Client: My target is the probable transcription termination protein NusA from Thermoplasma acidophilum: MEMNEITVDNETMAHIAIFEKIARIELMECVENEDMILFVVGEHKMAEMFRKNKEVISQLKEKINKHILVAEVSRDLLTFVRNIFFRYGVNEIQISWKNNRTDIVVGVKPEEIGKVIGKEGKNIKLFKDAVSRYFNVNSISVKQ

The site spans helices, strands and loops, and my starting antibody Fv is: VH: QITLKESGPTLVKPTQTLTLTCTFSGFSSTVGNRGDSWIRQPPGKALEWLASINVLDLEYYNPSLKSRLTVTKDTSKNQVVLTMTNMDPVDTATYYCARLTRRGFEYWGQGTLVTVSS VL: DIQMTQSPSSLSTSVGDRVTITCRASQDVDKKLAWYQQKPGKAPKLLIYDGSRLQSGVASRFSGSGSGTDFTFTISSLQPEDVATYFCQQYAYPPYTFGQGTKLEIK

Modelled complex:
């Protein structure tokens, strides 16, 4: 039997379409869990997006019932990590390399630590997944 | 629908440099693309990943072959090019291009057999 | 490097039989494990991703399970068109590595 299984990809495809219609830029990546969605935009596309539509974030919130993050990609790992954690008041990023893999530790505002980690670590796993799409990352953790 | 096609020489002499081109057609979405890749398979043997280049132009190489490999991208032609120096008969294999996604190597070309022989 | 070890290396069985192939990673790859089918003269075809998810357009008799280091691939009822070599492959960390393959034949 050909099961009519709708995967996470189908829901994510719908969210991508909503984003690109509202933001009028092509999206680089979209990573989501049940509570949160991270839209990754191309280099210099944050400014272009807001120039085209100053209401982008509020309009996305009307259509998507999740916590919405938008981060600009960078070829520089430090910059990309800073962009992802910007809204959490990132104040420290430690990057170490071991065996061609990268371990990342971020410091954020103390009151944001719970949001960054998420229930059962689901949000910090989402952020690791987003960075891992471009960089060879072993771990991302929050300084506590 | 994406299609991938490898092109280049099928016979190369020892010590020569191999240049292979992968041409993508069908679409060029960057969403979900984790790296356009080269993979080889010697006759009757396991697949071996060689190199990948992602949408940020970051390059990743198999460490055992890194000194011999270069992967480049020509976005205007929808092409990814592999260069492999100092070819040897042990490098005789079918060479595939493939696209790495969140699901692994989801899209493959048909492959091209490259024979390295005097 | 993460070594991928498949078992068995070859298998001969009858149409309708259940087929089981195992794959062991030398390091934890979480669920970043794929299974491919390859017929002679053809490129590999993705069947299973994330250890257990069925690729679009692939018959439901194919399945996968496992996470971490130990993975299993199953054909619930072998069909004649399933004669091929099957590979596992990890895509958690470069270098991306493949199992040596399992050649499946019909008696």
């Amino acid at each position: 039997m050909e099961m009519n299984e709708i995967t996470v990809d189908n829901e994510t495809m719908a969210h991508i379409a909503i984003f690109e219609k509202i933001a009028r830029i092509e999206l680089m990546e979209c990573v989501e869990n049940e509570d949160m969605i991270l839209f990754v935009v191309g280099e210099h596309k944050m400014a272009e997006m807001f120039r085209k539509n100053k209401e982008v974030i509020s309009q996305l919130k009307e259509k998507i019932n999740k916590h919405i993050l938008v981060a600009e990609v960078s070829r520089d790992l430090l910059t990309f990590v800073r962009n992802i954690f910007f809204r959490y008041g990132v104040n420290e990023i430690q990057i170490s390399w071991k065996n061609n893999r990268t371990d990342i530790v971020v410091g954020v505002k103390p009151e944001e630590i719970g949001k960054v980690i998420g229930k059962e670590g689901k949000n910090i796993k989402l952020f690791k997944d987003a960075v891992s799409r471009y960089f060879n990352v072993n771990s991302i953790s929050v300084k506590q | 629908q994406i299609t991938l096609k490898e092109s280049g020489p099928t016979l190369v002499k020892p010590t020569q440099t191999l240049t292979l081109t992968c041409t993508f057609s069908g679409f060029s979405s960057t969403v979900g693309n984790r790296g356009d890749s080269w993979i080889r398979q010697p006759p009757g043997k396991a697949l071996e990943w060689l190199a990948s280049i992602n949408v940020l132009d970051l390059e990743y190489y198999n460490p055992s072959l890194k000194s011999r490999l270069t992967v480049t991208k020509d976005t205007s032609k929808n092409q990814v090019v592999l260069t492999m120096t100092n070819m040897d008969p042990v490098d005789t294999a079918t060479y595939y291009c493939a696209r790495l996604t969140r699901r692994g190597f989801e899209y493959w070309g048909q492959g091209t057999l490259v024979t390295v022989s005097s | 490097d993460i070594q991928m070890t498949q078992s068995p290396s070859s298998l001969s069985t009858s149409v309708g039989d259940r087929v089981t192939i195992t794959c062991r990673a030398s390091q934890d790859v979480d669920k970043k494990l794929a299974w491919y089918q390859q017929k002679p003269g053809k490129a590999p075809k993705l069947l299973i991703y994330d250890g257990s998810r069925l690729q679009s357009g692939v018959a439901s008799r194919f399945s996968g399970s496992g996470s971490g280091t130990d993975f299993t691939f199953t054909i619930s009822s072998l069909q004649p068109e399933d004669v091929a070599t099957y590979f596992c492959q990890q895509y958690a960390y470069p270098p991306y590595t493949f199992g040596q393959g399992t050649k499946l034949e019909i008696k």

Consultant: Every structure and outcome here is a computed prediction, not an assay result. Numbering is sequential along each chain. HC and LC mark the binder's heavy and light chains; unprefixed residues are the target's.

Client: HC E59 has no steady contact, and LC P94 rests against N136. True or false: HC E59→K with LC P94→T is predicted to bind less tightly than the start.

Consultant: False; predicted binding is roughly equal, so the start remains the running best. Threonine hydrogen-bonds to N136, but the binder shifts and loses its D129 salt bridge, perhaps cancelling the gain.

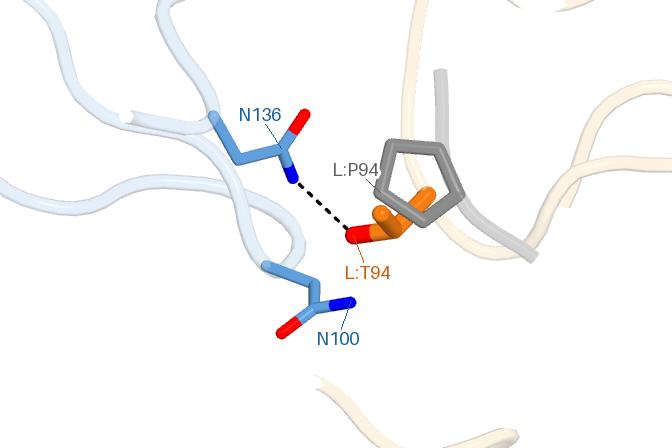
LC P94→T near N100 and N136, with the old side chain gray, the new orange and target residues blue. These views use one predicted model apiece and draw its polar contacts as dashes; the description keeps to bonds found in a majority of the models.

Client: HC T30 grazes E26 through E29, and HC V31 touches L27. Might HC T30→S with HC V31→S be expected to bind more poorly?

Consultant: Yes, poorer binding is expected. In a shifted pose, HC S30 skims M13 and I16, while HC S31 holds nothing. Lost hydrophobic packing may be responsible.

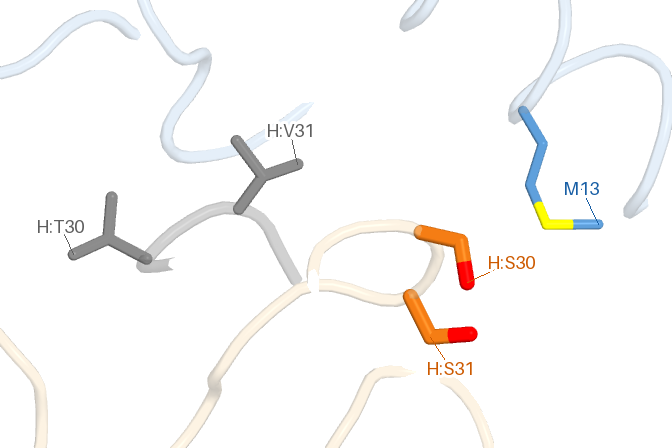
HC T30→S and HC V31→S near M13, with the old binder overlaid on the new pose.

Client: LC Y49, in the framework, brushes D9. Would LC Y49→K, with HC V31→I beside L27, be expected to raise or lower binding?

Consultant: Neither, most likely. Isoleucine reaches I16, L27 and E29, and lysine pairs with E2 and E5, but the binder moves off R101, possibly offsetting both.

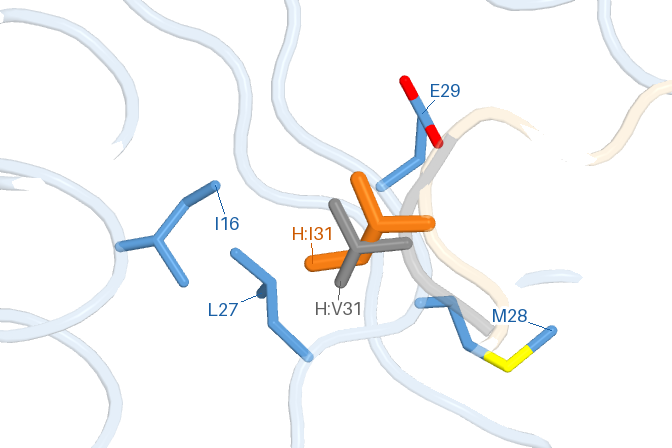
HC V31→I beside I16, L27, M28 and E29.

Client: HC L56 lies against V73 and Y134, its backbone bonding to R75, and LC Y93 touches R101. Is HC L56→E with LC Y93→Q likely to hurt?

Consultant: Yes, it likely hurts greatly. No reliable pose emerges. Putting a charge into a hydrophobic patch is a plausible cause, though either replacement could contribute.

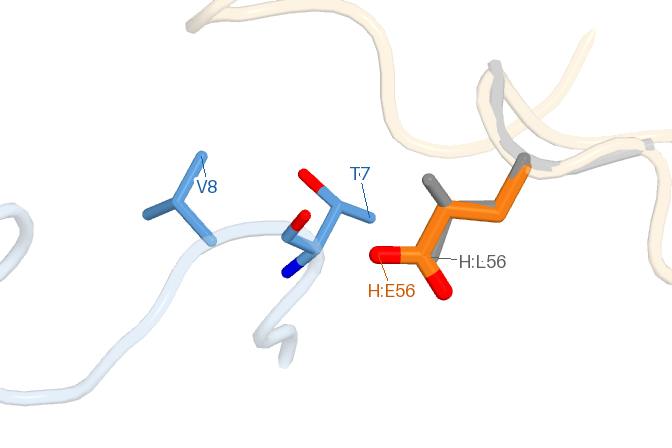
HC L56→E near T7 and V8, with the old binder overlaid on the new pose.

Client: HC T30 skims E26 through E29, and HC G32's backbone bonds to E29. True or false: HC T30→Y with HC G32→Y weakens predicted binding.

Consultant: False; modelled binding is about equal. Both rings reach I16, and the second also M28 and E29, but lost contacts with L27 and D129 may balance that.

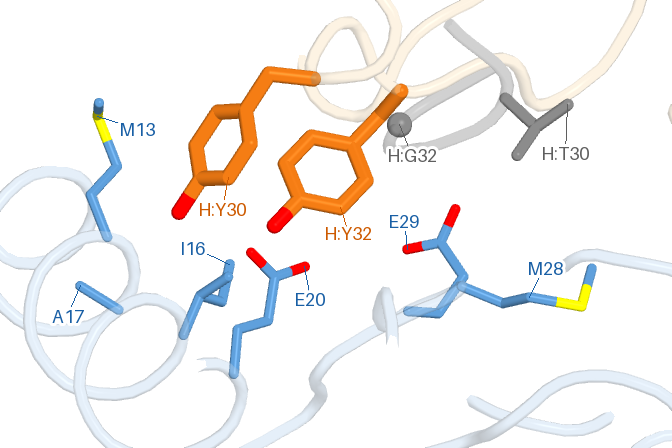
HC T30→Y and HC G32→Y near I16, M28 and E29, with the old binder overlaid.

Client: LC Q27 hydrogen-bonds to R101, which LC Y93 also touches. Might LC Q27→W with LC Y93→V be expected to bind more poorly?

Consultant: Yes, that is the prediction. Tryptophan meets R101 without the hydrogen bond, and valine sits against N136. The pose shifts, suggesting the original pair helps position the binder.

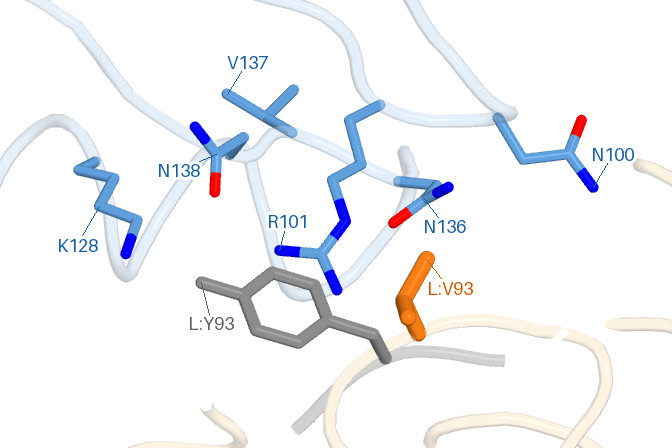
LC Y93→V near R101, K128 and N136.

Client: HC Y60 bonds to Y134's backbone, and HC R103 pairs with D9. Would HC Y60→F with HC R103→K be expected to raise or lower binding?

Consultant: Probably neither. Both bonds disappear, but new salt bridges, HC R102 with E5 and LC K32 with D129, may compensate.

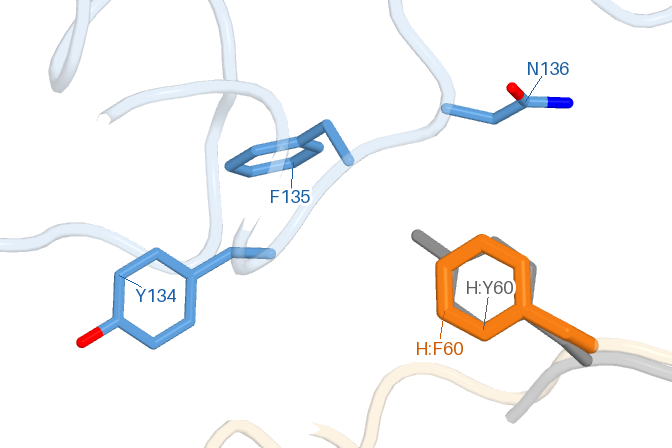
HC Y60→F beside Y134, F135 and N136.

Client: Is HC V31→I with HC R103→Y likely to hurt, given the old contacts with L27 and D9?

Consultant: No, predicted binding stays about the same. Isoleucine adds I16 and tyrosine hydrogen-bonds to D9, while LC packing against R101 and N136 fades, apparently an even trade.

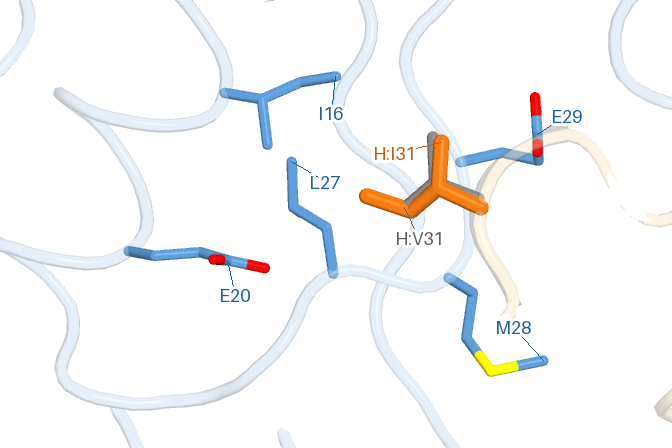
HC V31→I near I16, E20 and L27.

Client: HC L56 covers V73 and Y134, and HC L58 covers F135. True or false: HC L56→S with HC L58→S is predicted to bind less tightly.

Consultant: True, predicted binding is far weaker, with no dependable pose. Small polar serines presumably cannot cover this hydrophobic surface as leucines do.

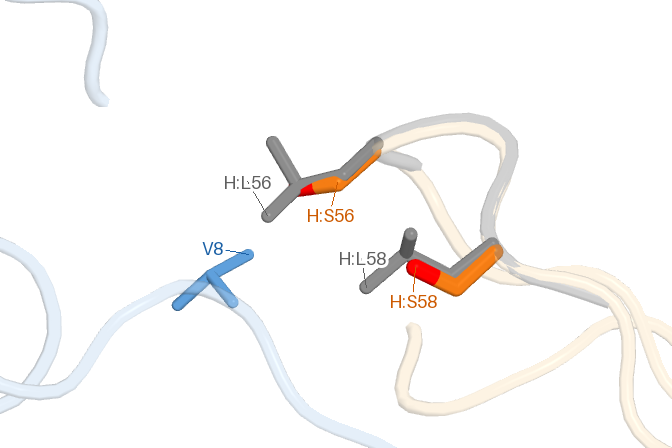
HC L56→S and HC L58→S near V8, with the old binder overlaid on the new pose.

Client: Might HC V31→H alone, replacing the valine against L27, be expected to bind more poorly?

Consultant: No; modelled binding is similar, leaving the start as the running best. Histidine leans on I16, so this position seems to accept varied side chains large enough to pack.

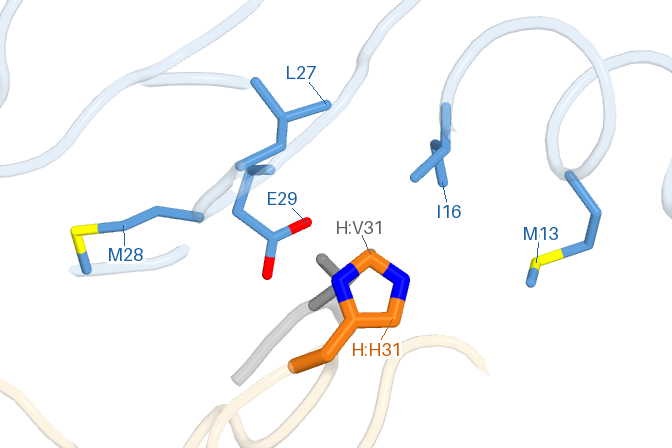
HC V31→H near M13, I16 and L27.

Client: HC N33 grazes E29, and LC P94 touches N136. Would HC N33→G with LC P94→I be expected to raise or lower binding?

Consultant: Raise it, most likely, and both carry forward. Glycine makes no steady contact. Isoleucine keeps the N136 packing and adds a backbone hydrogen bond, perhaps using the amide hydrogen that proline lacks. LC K32 also takes over D129 from HC R34. Neither replacement can be credited alone.

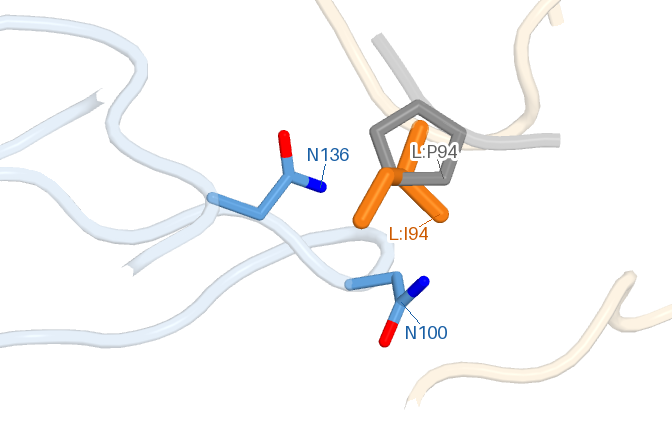
LC P94→I beside N100 and N136.

Client: LC K32 now pairs with D129 but lies near the positive R133. Is LC K32→Y likely to hurt?

Consultant: No, it should help slightly, and this design becomes the running best. Tyrosine hydrogen-bonds to D129 and rests against it, plausibly holding the acid without repelling R133.

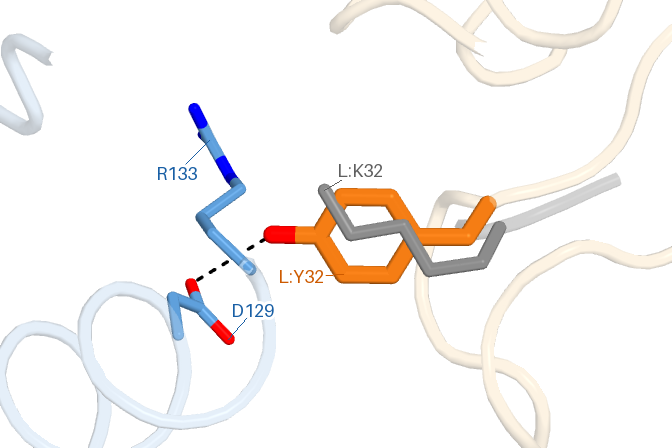
LC K32→Y beside D129 and R133.

Client: LC A92 has no steady contact, and LC I94 holds N136. True or false: LC A92→G with LC I94→V is predicted to bind less tightly.

Consultant: True, slightly less in the prediction, so neither is kept. Valine preserves both N136 interactions and glycine makes none, so these contacts don't explain the dip.

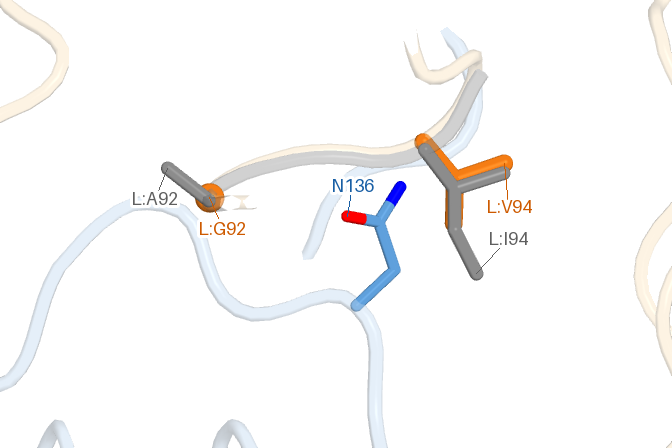
LC I94→V and LC A92→G, with N136.

Client: HC R103 pairs with D9, and LC Y32 holds D129. Might HC R103→K with LC Y32→N be expected to bind more poorly?

Consultant: Yes, poorer binding is expected. Neither new residue makes steady contact, and the pose moves. The shorter side chains may fail to reach the two acids.

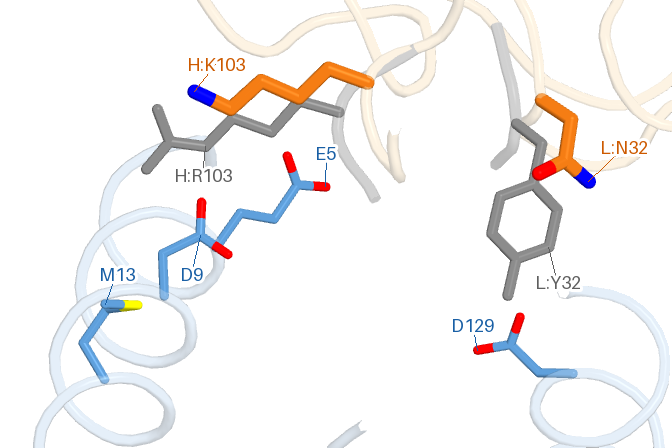
LC Y32→N and HC R103→K, with E5, D9, M13 and D129.

Client: Neither HC G33 nor LC A92 steadily touches the target. Would HC G33→H with LC A92→G be expected to raise or lower binding?

Consultant: Raise it slightly, most likely, and both are kept. Histidine only brushes Y134, and glycine still has no partner. HC T30 gains a hydrogen bond to E26, so the benefit may be indirect.

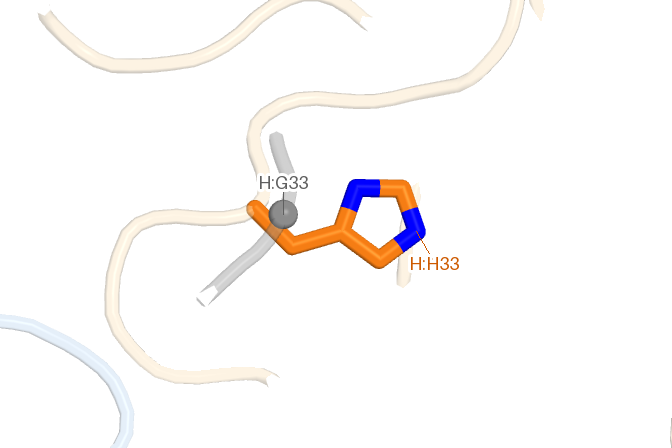
HC G33→H, with no target residue close enough to draw.

Client: Which design is best overall?

Consultant: That last one, predicted to bind far better than the start. It carries HC N33→H, LC K32→Y, LC A92→G and LC P94→I: VH: QITLKESGPTLVKPTQTLTLTCTFSGFSSTVGHRGDSWIRQPPGKALEWLASINVLDLEYYNPSLKSRLTVTKDTSKNQVVLTMTNMDPVDTATYYCARLTRRGFEYWGQGTLVTVSS VL: DIQMTQSPSSLSTSVGDRVTITCRASQDVDKYLAWYQQKPGKAPKLLIYDGSRLQSGVASRFSGSGSGTDFTFTISSLQPEDVATYFCQQYGYIPYTFGQGTKLEIK

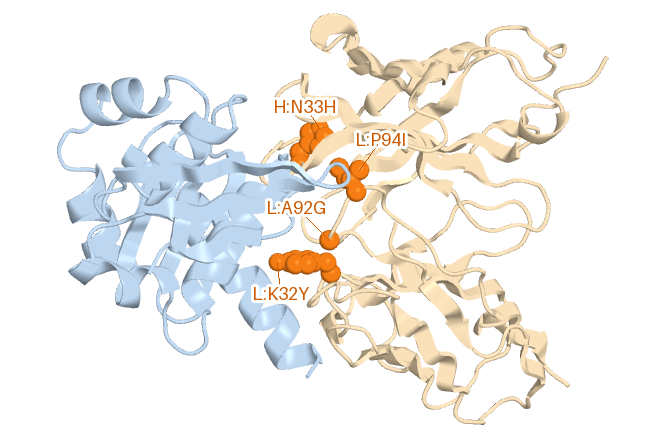
The final complex, target pale blue and binder pale orange, with changed side chains as orange spheres.

Client: What does this target want from a binder?

Consultant: The predictions favor a hydrophobic core of HC V55, HC L56 and HC L58 over M28, V73, Y134 and F135, with a side chain at HC position 31 big enough to reach I16 or L27. They favor a neutral hydrogen-bonding ring, LC Y32, at D129, and LC I94 offering packing and a backbone bond to N136. LC Q27 and LC Y93 hold R101. HC R102 and HC R103 pair with E29 and D9, though the latter bridge appears replaceable.

Avoid polar or charged replacements for the two leucines, which feature in both of the largest predicted losses, and be wary of shrinking LC Y32 or LC Y93. Those warnings come from paired replacements, so individual blame remains uncertain.